Student: The target is a TY-Chap N-terminal domain-containing protein from Intrasporangiaceae.

Target sequence: MTYAVELPARGPEDWAAWSASLAARIRSLGPEEDVLVSIPGVTRPHMLRQSRIFGLIPASMEDTSPWVRIRRDEEHAVAELIGSENFGGDYLLATEDEDRIDALGWRRPGNDPIEARIWSRWFPDDVPASAYLSLSDARAAADLVTRTLREVFVLTD

Starting nanobody: QLQLVETGGGLVKPGGSLRLSCVVSGFTVGLENVAWVRQAPGKELEWVSSISALAFSIYYEDSVKGRFTISTDNAKNTLYLQMSSLKPEDTAVYYCARVRPLFKGGVRVHWGQGTQVTVSS

Predicted structure:
Amino acid sequence: MTYAVELPARGPEDWAAWSASLAARIRSLGPEEDVLVSIPGVTRPHMLRQSRIFGLIPASMEDTSPWVRIRRDEEHAVAELIGSENFGGDYLLATEDEDRIDALGWRRPGNDPIEARIWSRWFPDDVPASAYLSLSDARAAADLVTRTLREVFVLTD
Amino acid sequence: QLQLVETGGGLVKPGGSLRLSCVVSGFTVGLENVAWVRQAPGKELEWVSSISALAFSIYYEDSVKGRFTISTDNAKNTLYLQMSSLKPEDTAVYYCARVRPLFKGGVRVHWGQGTQVTVSS
């Protein structure tokens, strides 16, 4: 089951309350449940790679919007963020924005051909201390997601 | 309960075409990383093609580029592999797979029972 959350293009009125609500949702996730946060009012053009066959067919363009998914994987929560076109993802990001995302603690994908071309971060980002997702890990995941959306993706004025 | 069911395999002559289908349940196909994997008799599993969740990132193994096309249909919760210009070396059991990263690297894969593709004269 996916719990869908759509943000306004400029974000919620109260980021702290939004983050606390997200943390509570993350803590309550069962197996095979996730939260999908999107900002449909923010779009950037993305060239569809499949249309490059033979070089004679023009590539098609479609808009993409930012998204973050948070899911359970055993004792971890996993945050997954739409990837940069610069490493094969689907969202156009300037290098400055990529540097901000790296600084916030997201991991880039490897070069494995089957690996998703997304940013990821695990909570805990080490061996779990318990069989259950702790409140502090849920809060840390919500905090990372909140800071990332606020600092990089929502529209500012 | 996660379930992936492959159909559309069969016997085809070299140069022919087939369309494989994978109907999934227990997850939404467009929200996951999904792939086609194949195994010829006595050989290791080989990644054929993949498509990323929400991201439209698509991978093809070099030997199938230009001949195979992966796609999804979210309304039918189905993953497809359109195969054309088929060769005898494409003979294998084809599996539909959901792929998730592991914490320390590598991937966890859930797949179905597979569908046999045989390319011969």

Every structure and binding outcome discussed here is computed, not measured.

What does Ala55→Tyr/Ile58→Phe/Phe103→Asp do to the nanobody?

Tutor: In CDR2, Ala55 rests against target Asp90 and Ile58 grazes target Gln50. In CDR3, Phe103 lies against the target's His76, Trp122, Asp125 and Asp126. Predicted binding is much weaker, with no reliable pose. Aspartate may be repelled by the two target aspartates, though any of the mutations could contribute. The starting design remains our reference, the best so far, on which each mutant is built.

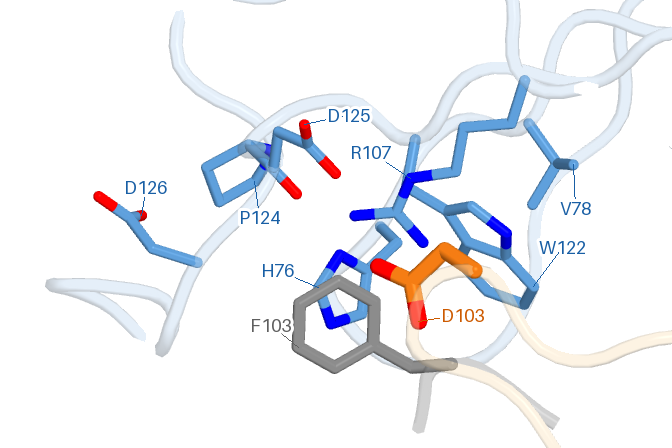
Phe103→Asp overlaid on the earlier pose near target His76, Trp122, Asp125 and Asp126, with the old side chain gray, the new orange and target residues blue. The close-ups each come from a single predicted structure, whose polar contacts are dashed; the discussion ignores those that don't recur across predictions.

Student: What about Arg100→Thr/Pro101→Gln?

Tutor: Arg100 in CDR3 forms a salt bridge with target Glu32 and sits near the target's positive Arg69 and Arg71, leaning on the latter. Pro101 brushes target Arg71, Asp73, Glu80 and Trp122. The pair is predicted to be very damaging and is dropped. No dependable pose emerges, perhaps partly because threonine cannot make the salt bridge.

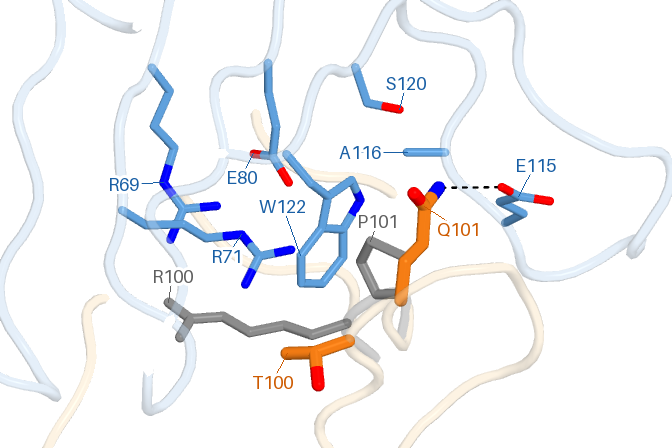
Arg100→Thr/Pro101→Gln beside target Arg69, Arg71, Glu80 and Trp122.

Student: And Phe103→Pro alone?

Tutor: This replaces the ring lying against target His76, Trp122, Asp125 and Asp126. It is predicted to diminish binding sharply, leaving no convincing pose, so the reference stands. This particular design seems to depend on the ring's broad contact, or on a loop shape that proline disturbs.

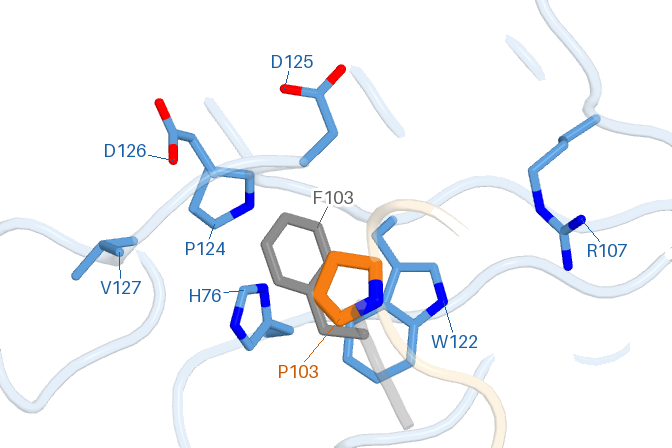
Phe103→Pro with target His76, Trp122, Asp125 and Asp126.

Student: How does Phe56→Gly/Pro101→Ser fare?

Tutor: Phe56 in CDR2 only skims target Leu48, Glu62 and Asp90, while Pro101 has its light contacts around target Arg71 and Trp122. Predicted binding is stronger, and this mutant becomes the reference. Gly56 just reaches target Asp90, and Ser101 grazes target Arg71, Asp73 and Trp122. These contacts don't explain the gain; possibly the loops settle more easily.

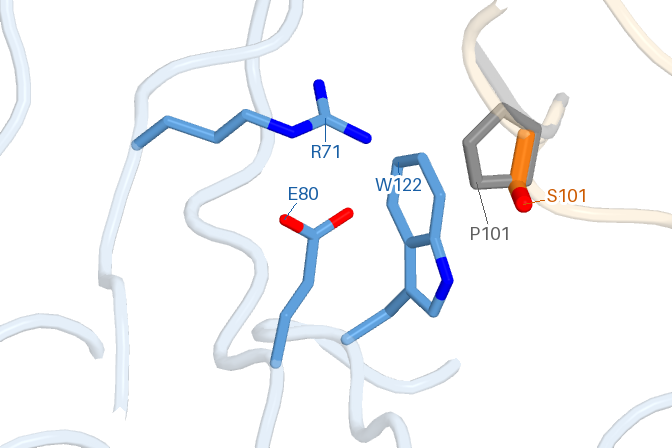
Pro101→Ser near target Arg71, Glu80 and Trp122.

Student: What happens with Val107→Tyr?

Tutor: In the current reference, Val107 of CDR3 has no consistent contact with the target. The mutation is predicted to boost binding and is carried forward. Tyr107 hydrogen-bonds to target Asp112 and lies against Asp112, Ile114 and Glu115, while binder Ser57 gains contact with target Arg117. Tyrosine probably suits this loop because its ring covers the isoleucine while its hydroxyl pairs with a carboxylate.

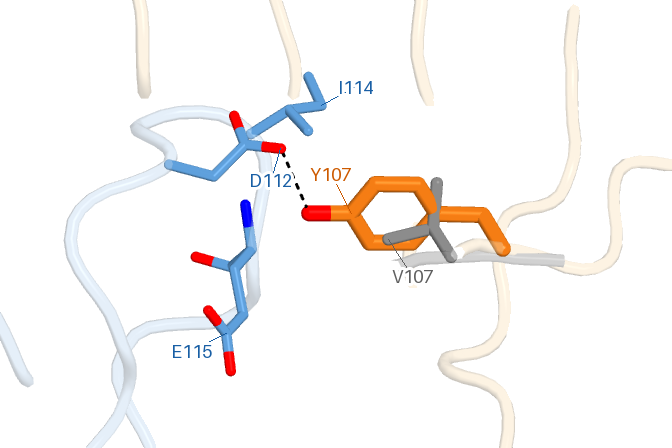
Val107→Tyr beside target Asp112, Ile114 and Glu115.

Student: What of Ser50→Met/Ser57→Lys/Ser101→Gln?

Tutor: In CDR2, Ser50 brushes target Ile114, and Ser57 touches target Arg117 and hydrogen-bonds to the backbone of target Gly88. Ser101 makes only glancing contacts. Predicted binding is far weaker, so all three serines stay. Met50, Gln101 and binder Ala55 gain packing against target Ile114, Glu115 and Arg117, respectively. However, Lys57 keeps only the contact with positive Arg117, and binder Arg100 loses its bridge to target Glu32. The polar losses may outweigh the added packing.

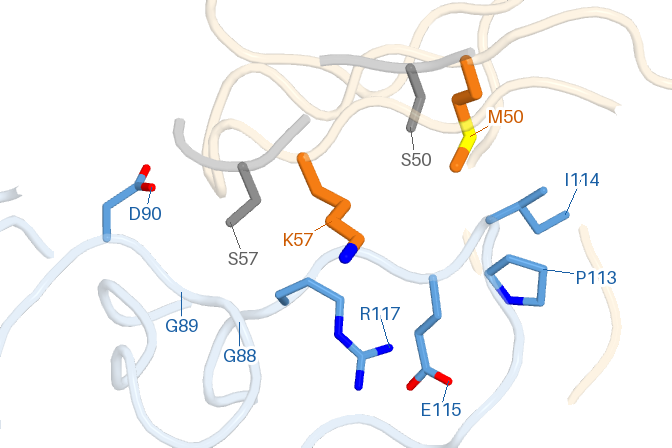
Ser50→Met/Ser57→Lys with target Gly88, Asp90, Ile114 and Arg117.

Student: And Leu54→Asp/Ser101→Gly/Tyr107→Gln?

Tutor: Leu54 in CDR2 nestles against target Leu36 and Trp67, Ser101 touches little, and Tyr107 holds the target's Asp112 loop. This combination is predicted to be severely damaging and is discarded. It cannot be placed with confidence; plausible causes are a charge on a hydrophobic patch and the loss of the tyrosine ring.

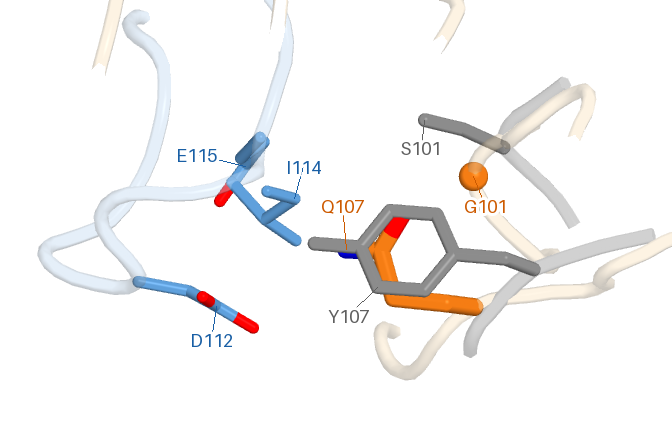
Ser101→Gly/Tyr107→Gln near target Asp112, Ile114 and Glu115.

Student: What does Leu54→Val/Arg100→Tyr do?

Tutor: It changes the leucine on target Leu36 and Trp67 and the arginine paired with target Glu32. Binding is predicted to be weaker, and the reference is unchanged. Val54 keeps both partners, but Tyr100 merely grazes target Arg71 and Asp73. The pose shifts: binder Ser57 leaves target Gly88 and Arg117 for His46, and binder Asn33 and Val99 meet target Ala116 and Ile114. The missing salt bridge may be responsible, though the shorter valine could also matter.

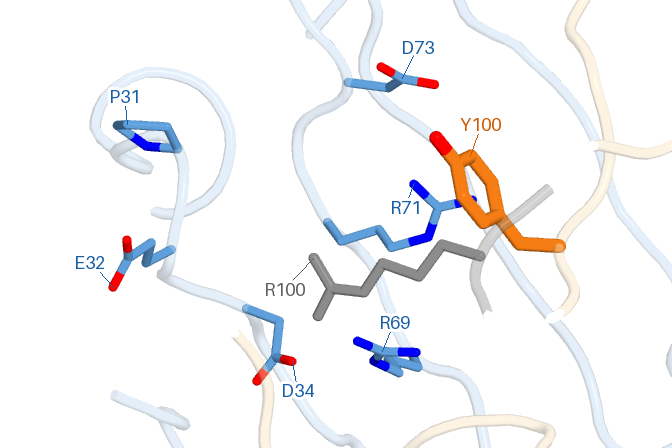
Arg100→Tyr among target Glu32, Arg69, Arg71 and Asp73.

Student: How about Ser101→His?

Tutor: Ser101 lightly touches target Arg71, Asp73, Glu115 and Trp122. Histidine is predicted to diminish binding, so serine stays. The same faint contacts remain and offer no explanation, although a small residue may fit this loop better.

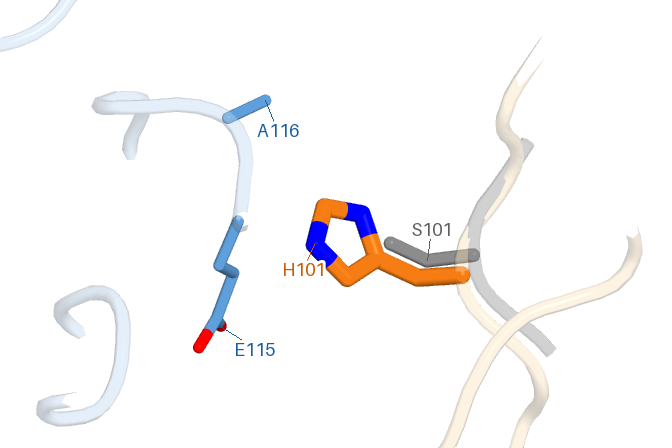
Ser101→His near target Glu115 and Ala116.

Student: And Arg100→Glu/Tyr107→Arg?

Tutor: Arg100 pairs with target Glu32, and Tyr107 hydrogen-bonds to target Asp112. Predicted binding is much weaker, with no trustworthy pose, and neither mutation is kept. Glutamate might seem suited to the target's nearby arginines, but it would probably face target Glu32 too. Losing the tyrosine may add to the cost.

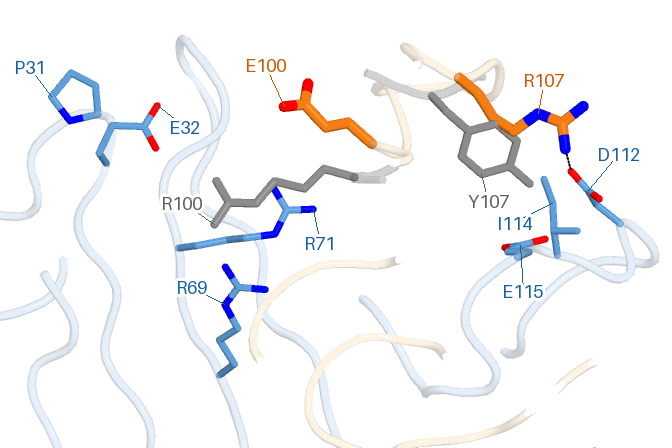
Arg100→Glu/Tyr107→Arg with target Glu32, Arg69, Arg71, Asp112 and Glu115.

Student: What comes of Tyr107→Trp/Arg108→Lys?

Tutor: Tyr107 sits on the target's Asp112 loop, and its neighbor Arg108 forms salt bridges with target Asp73 and Glu74. The pair is predicted to be damaging, so the reference holds. Trp107 preserves the packing but not the hydrogen bond, Lys108 bridges only to Asp73, and binder Tyr59 loses target Ile114. Similar side chains apparently cannot reproduce the original polar geometry.

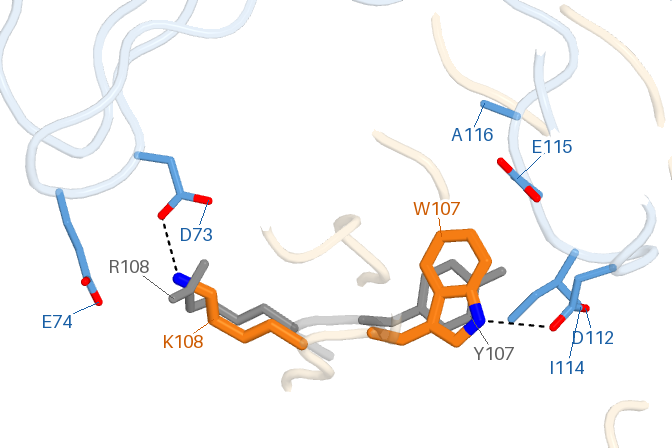
Tyr107→Trp/Arg108→Lys beside target Asp73, Glu74, Asp112 and Ile114.

Student: What about Asn33→Pro/Tyr107→Glu?

Tutor: Asn33 in CDR1 skims target Ala116, while Tyr107 covers target Asp112, Ile114 and Glu115. This mutant is predicted to diminish binding greatly and is set aside. Pro33 has no stable contact, binder Ser57 loses target Arg117, and Glu107 lies near the negative Asp112 and Glu115, which suggests repulsion.

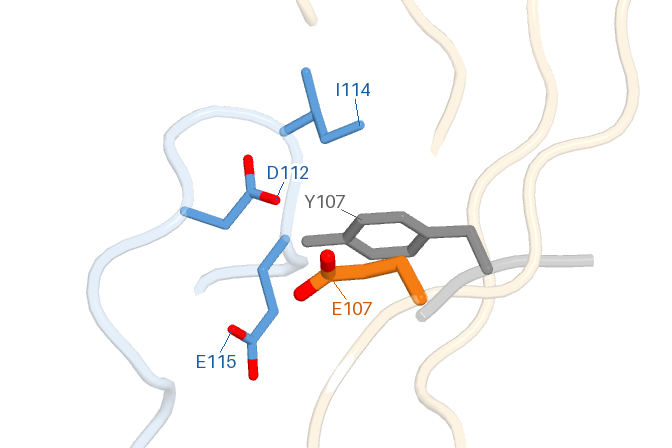
Tyr107→Glu near target Asp112, Ile114 and Glu115.

Student: And Glu32→Met/Ser57→Arg?

Tutor: The binder's own Glu32, in CDR1, forms a salt bridge with target Arg69 while sitting near target Asp34, a like charge. Ser57 contacts target Gly88 and Arg117. Predicted binding is far weaker, no clear pose is found, and the reference stays. Losing the bridge may cost more than easing the repulsion gains, and Arg57 could repel target Arg117.

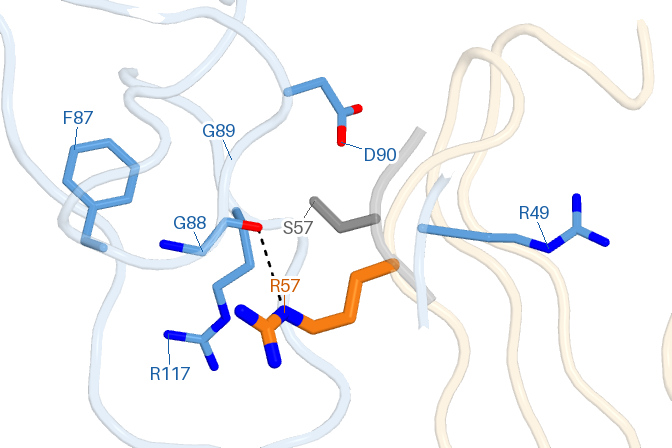
Ser57→Arg among target Arg49, Gly88, Asp90 and Arg117.

Student: What does Tyr107→Glu do by itself?

Tutor: It replaces the ring and hydroxyl that engage the target's Asp112 loop. Alone, it is predicted to be highly damaging, so tyrosine is retained. Glu107 loses the packing and hydrogen bond and puts its charge near target Asp112. A large loss therefore doesn't require Pro33, and this acidic loop appears to disfavor another acid.

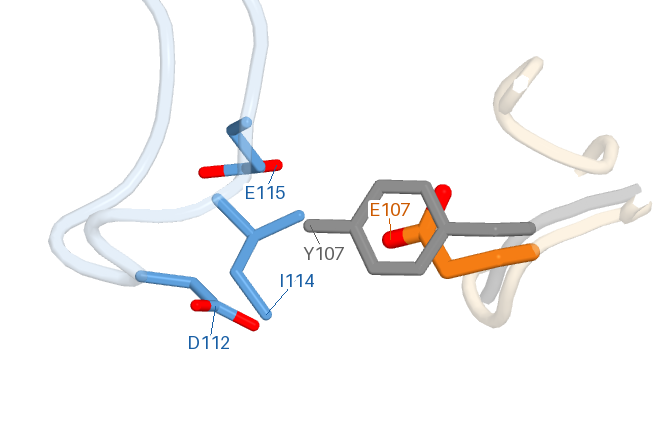
Tyr107→Glu with target Asp112, Ile114 and Glu115.

Student: How does Ser52→Met/Phe103→Pro/Gly106→Ser fare?

Tutor: Ser52 in CDR2 grazes target Ala116 and Arg117. Phe103 still lies against target His76, Trp122, Asp125 and Asp126, and Gly106 has no lasting contact. Predicted binding is much stronger, making this the reference. Met52 settles against target Ala116 and Ile118, Pro103 keeps only Trp122, and Ser106 remains without a steady partner. Binder Ser57 gains target Ala116 and moves its hydrogen bond from the backbone of Gly88 to that of Arg117. Binder Tyr107 stops packing against target Asp112 but keeps its hydrogen bond.

Phe103→Pro alone was predicted to be very damaging in the starting design, so context evidently matters. Methionine's hydrophobic contacts may compensate, but no mutant isolates its contribution.

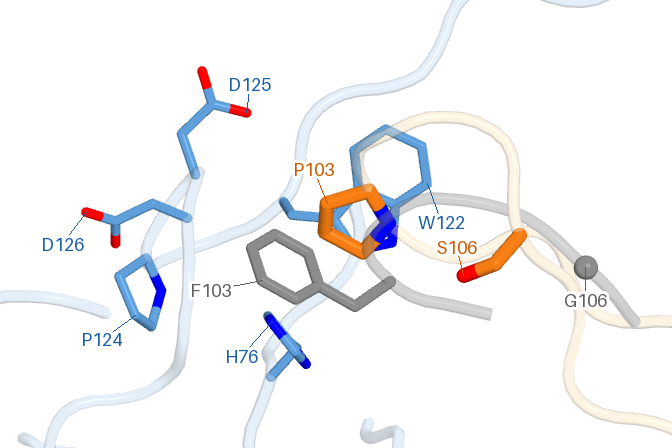
Phe103→Pro/Gly106→Ser near target His76, Trp122, Asp125 and Asp126.

Student: Which design is best overall?

Tutor: The one carrying Ser52→Met/Phe56→Gly/Pro101→Ser/Phe103→Pro/Gly106→Ser/Val107→Tyr. Its predicted binding is much stronger than the starting design's, and its interface is modelled with confidence.

Its sequence: QLQLVETGGGLVKPGGSLRLSCVVSGFTVGLENVAWVRQAPGKELEWVSSIMALAGSIYYEDSVKGRFTISTDNAKNTLYLQMSSLKPEDTAVYYCARVRSLPKGSYRVHWGQGTQVTVSS

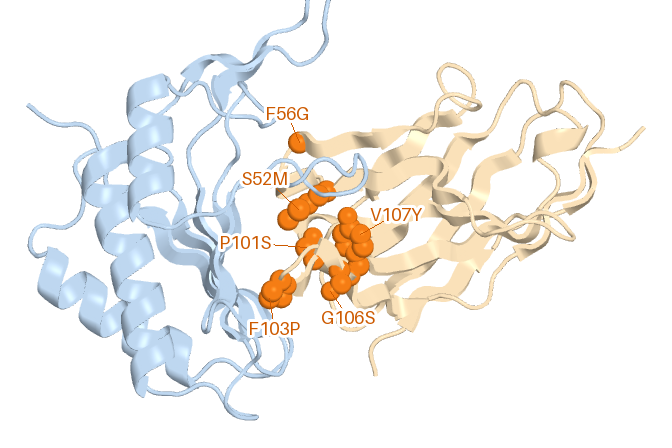
The whole final complex, with the target pale blue, the binder pale orange and side chains that differ from the start as orange spheres.

Student: So what does this target want from a binder?

Tutor: The predictions favor hydrophobic contacts from CDR2, with Leu54 on target Leu36 and Trp67, and Met52 on target Ala116 and Ile118. Binder Trp47, Tyr59 and Tyr107 gather around target Ile114. Tyr107, which also hydrogen-bonds to target Asp112, has the clearest individual support.

They also favor keeping the salt bridges: binder Glu32 to target Arg69, binder Arg98 and Arg100 to target Glu32, and binder Arg108 to target Asp73 and Glu74, with Arg100 also reaching Asp73. Small residues seem to suit binder positions 56, 57 and 101, while position 103 meets target Trp122 with phenylalanine or, in a suitable context, proline.

The predictions argue against glutamate at binder position 107 and histidine at 101. Less certainly, because these mutations came with others, they disfavor an acid at 54, a long positive side chain at 57, and replacing Arg100.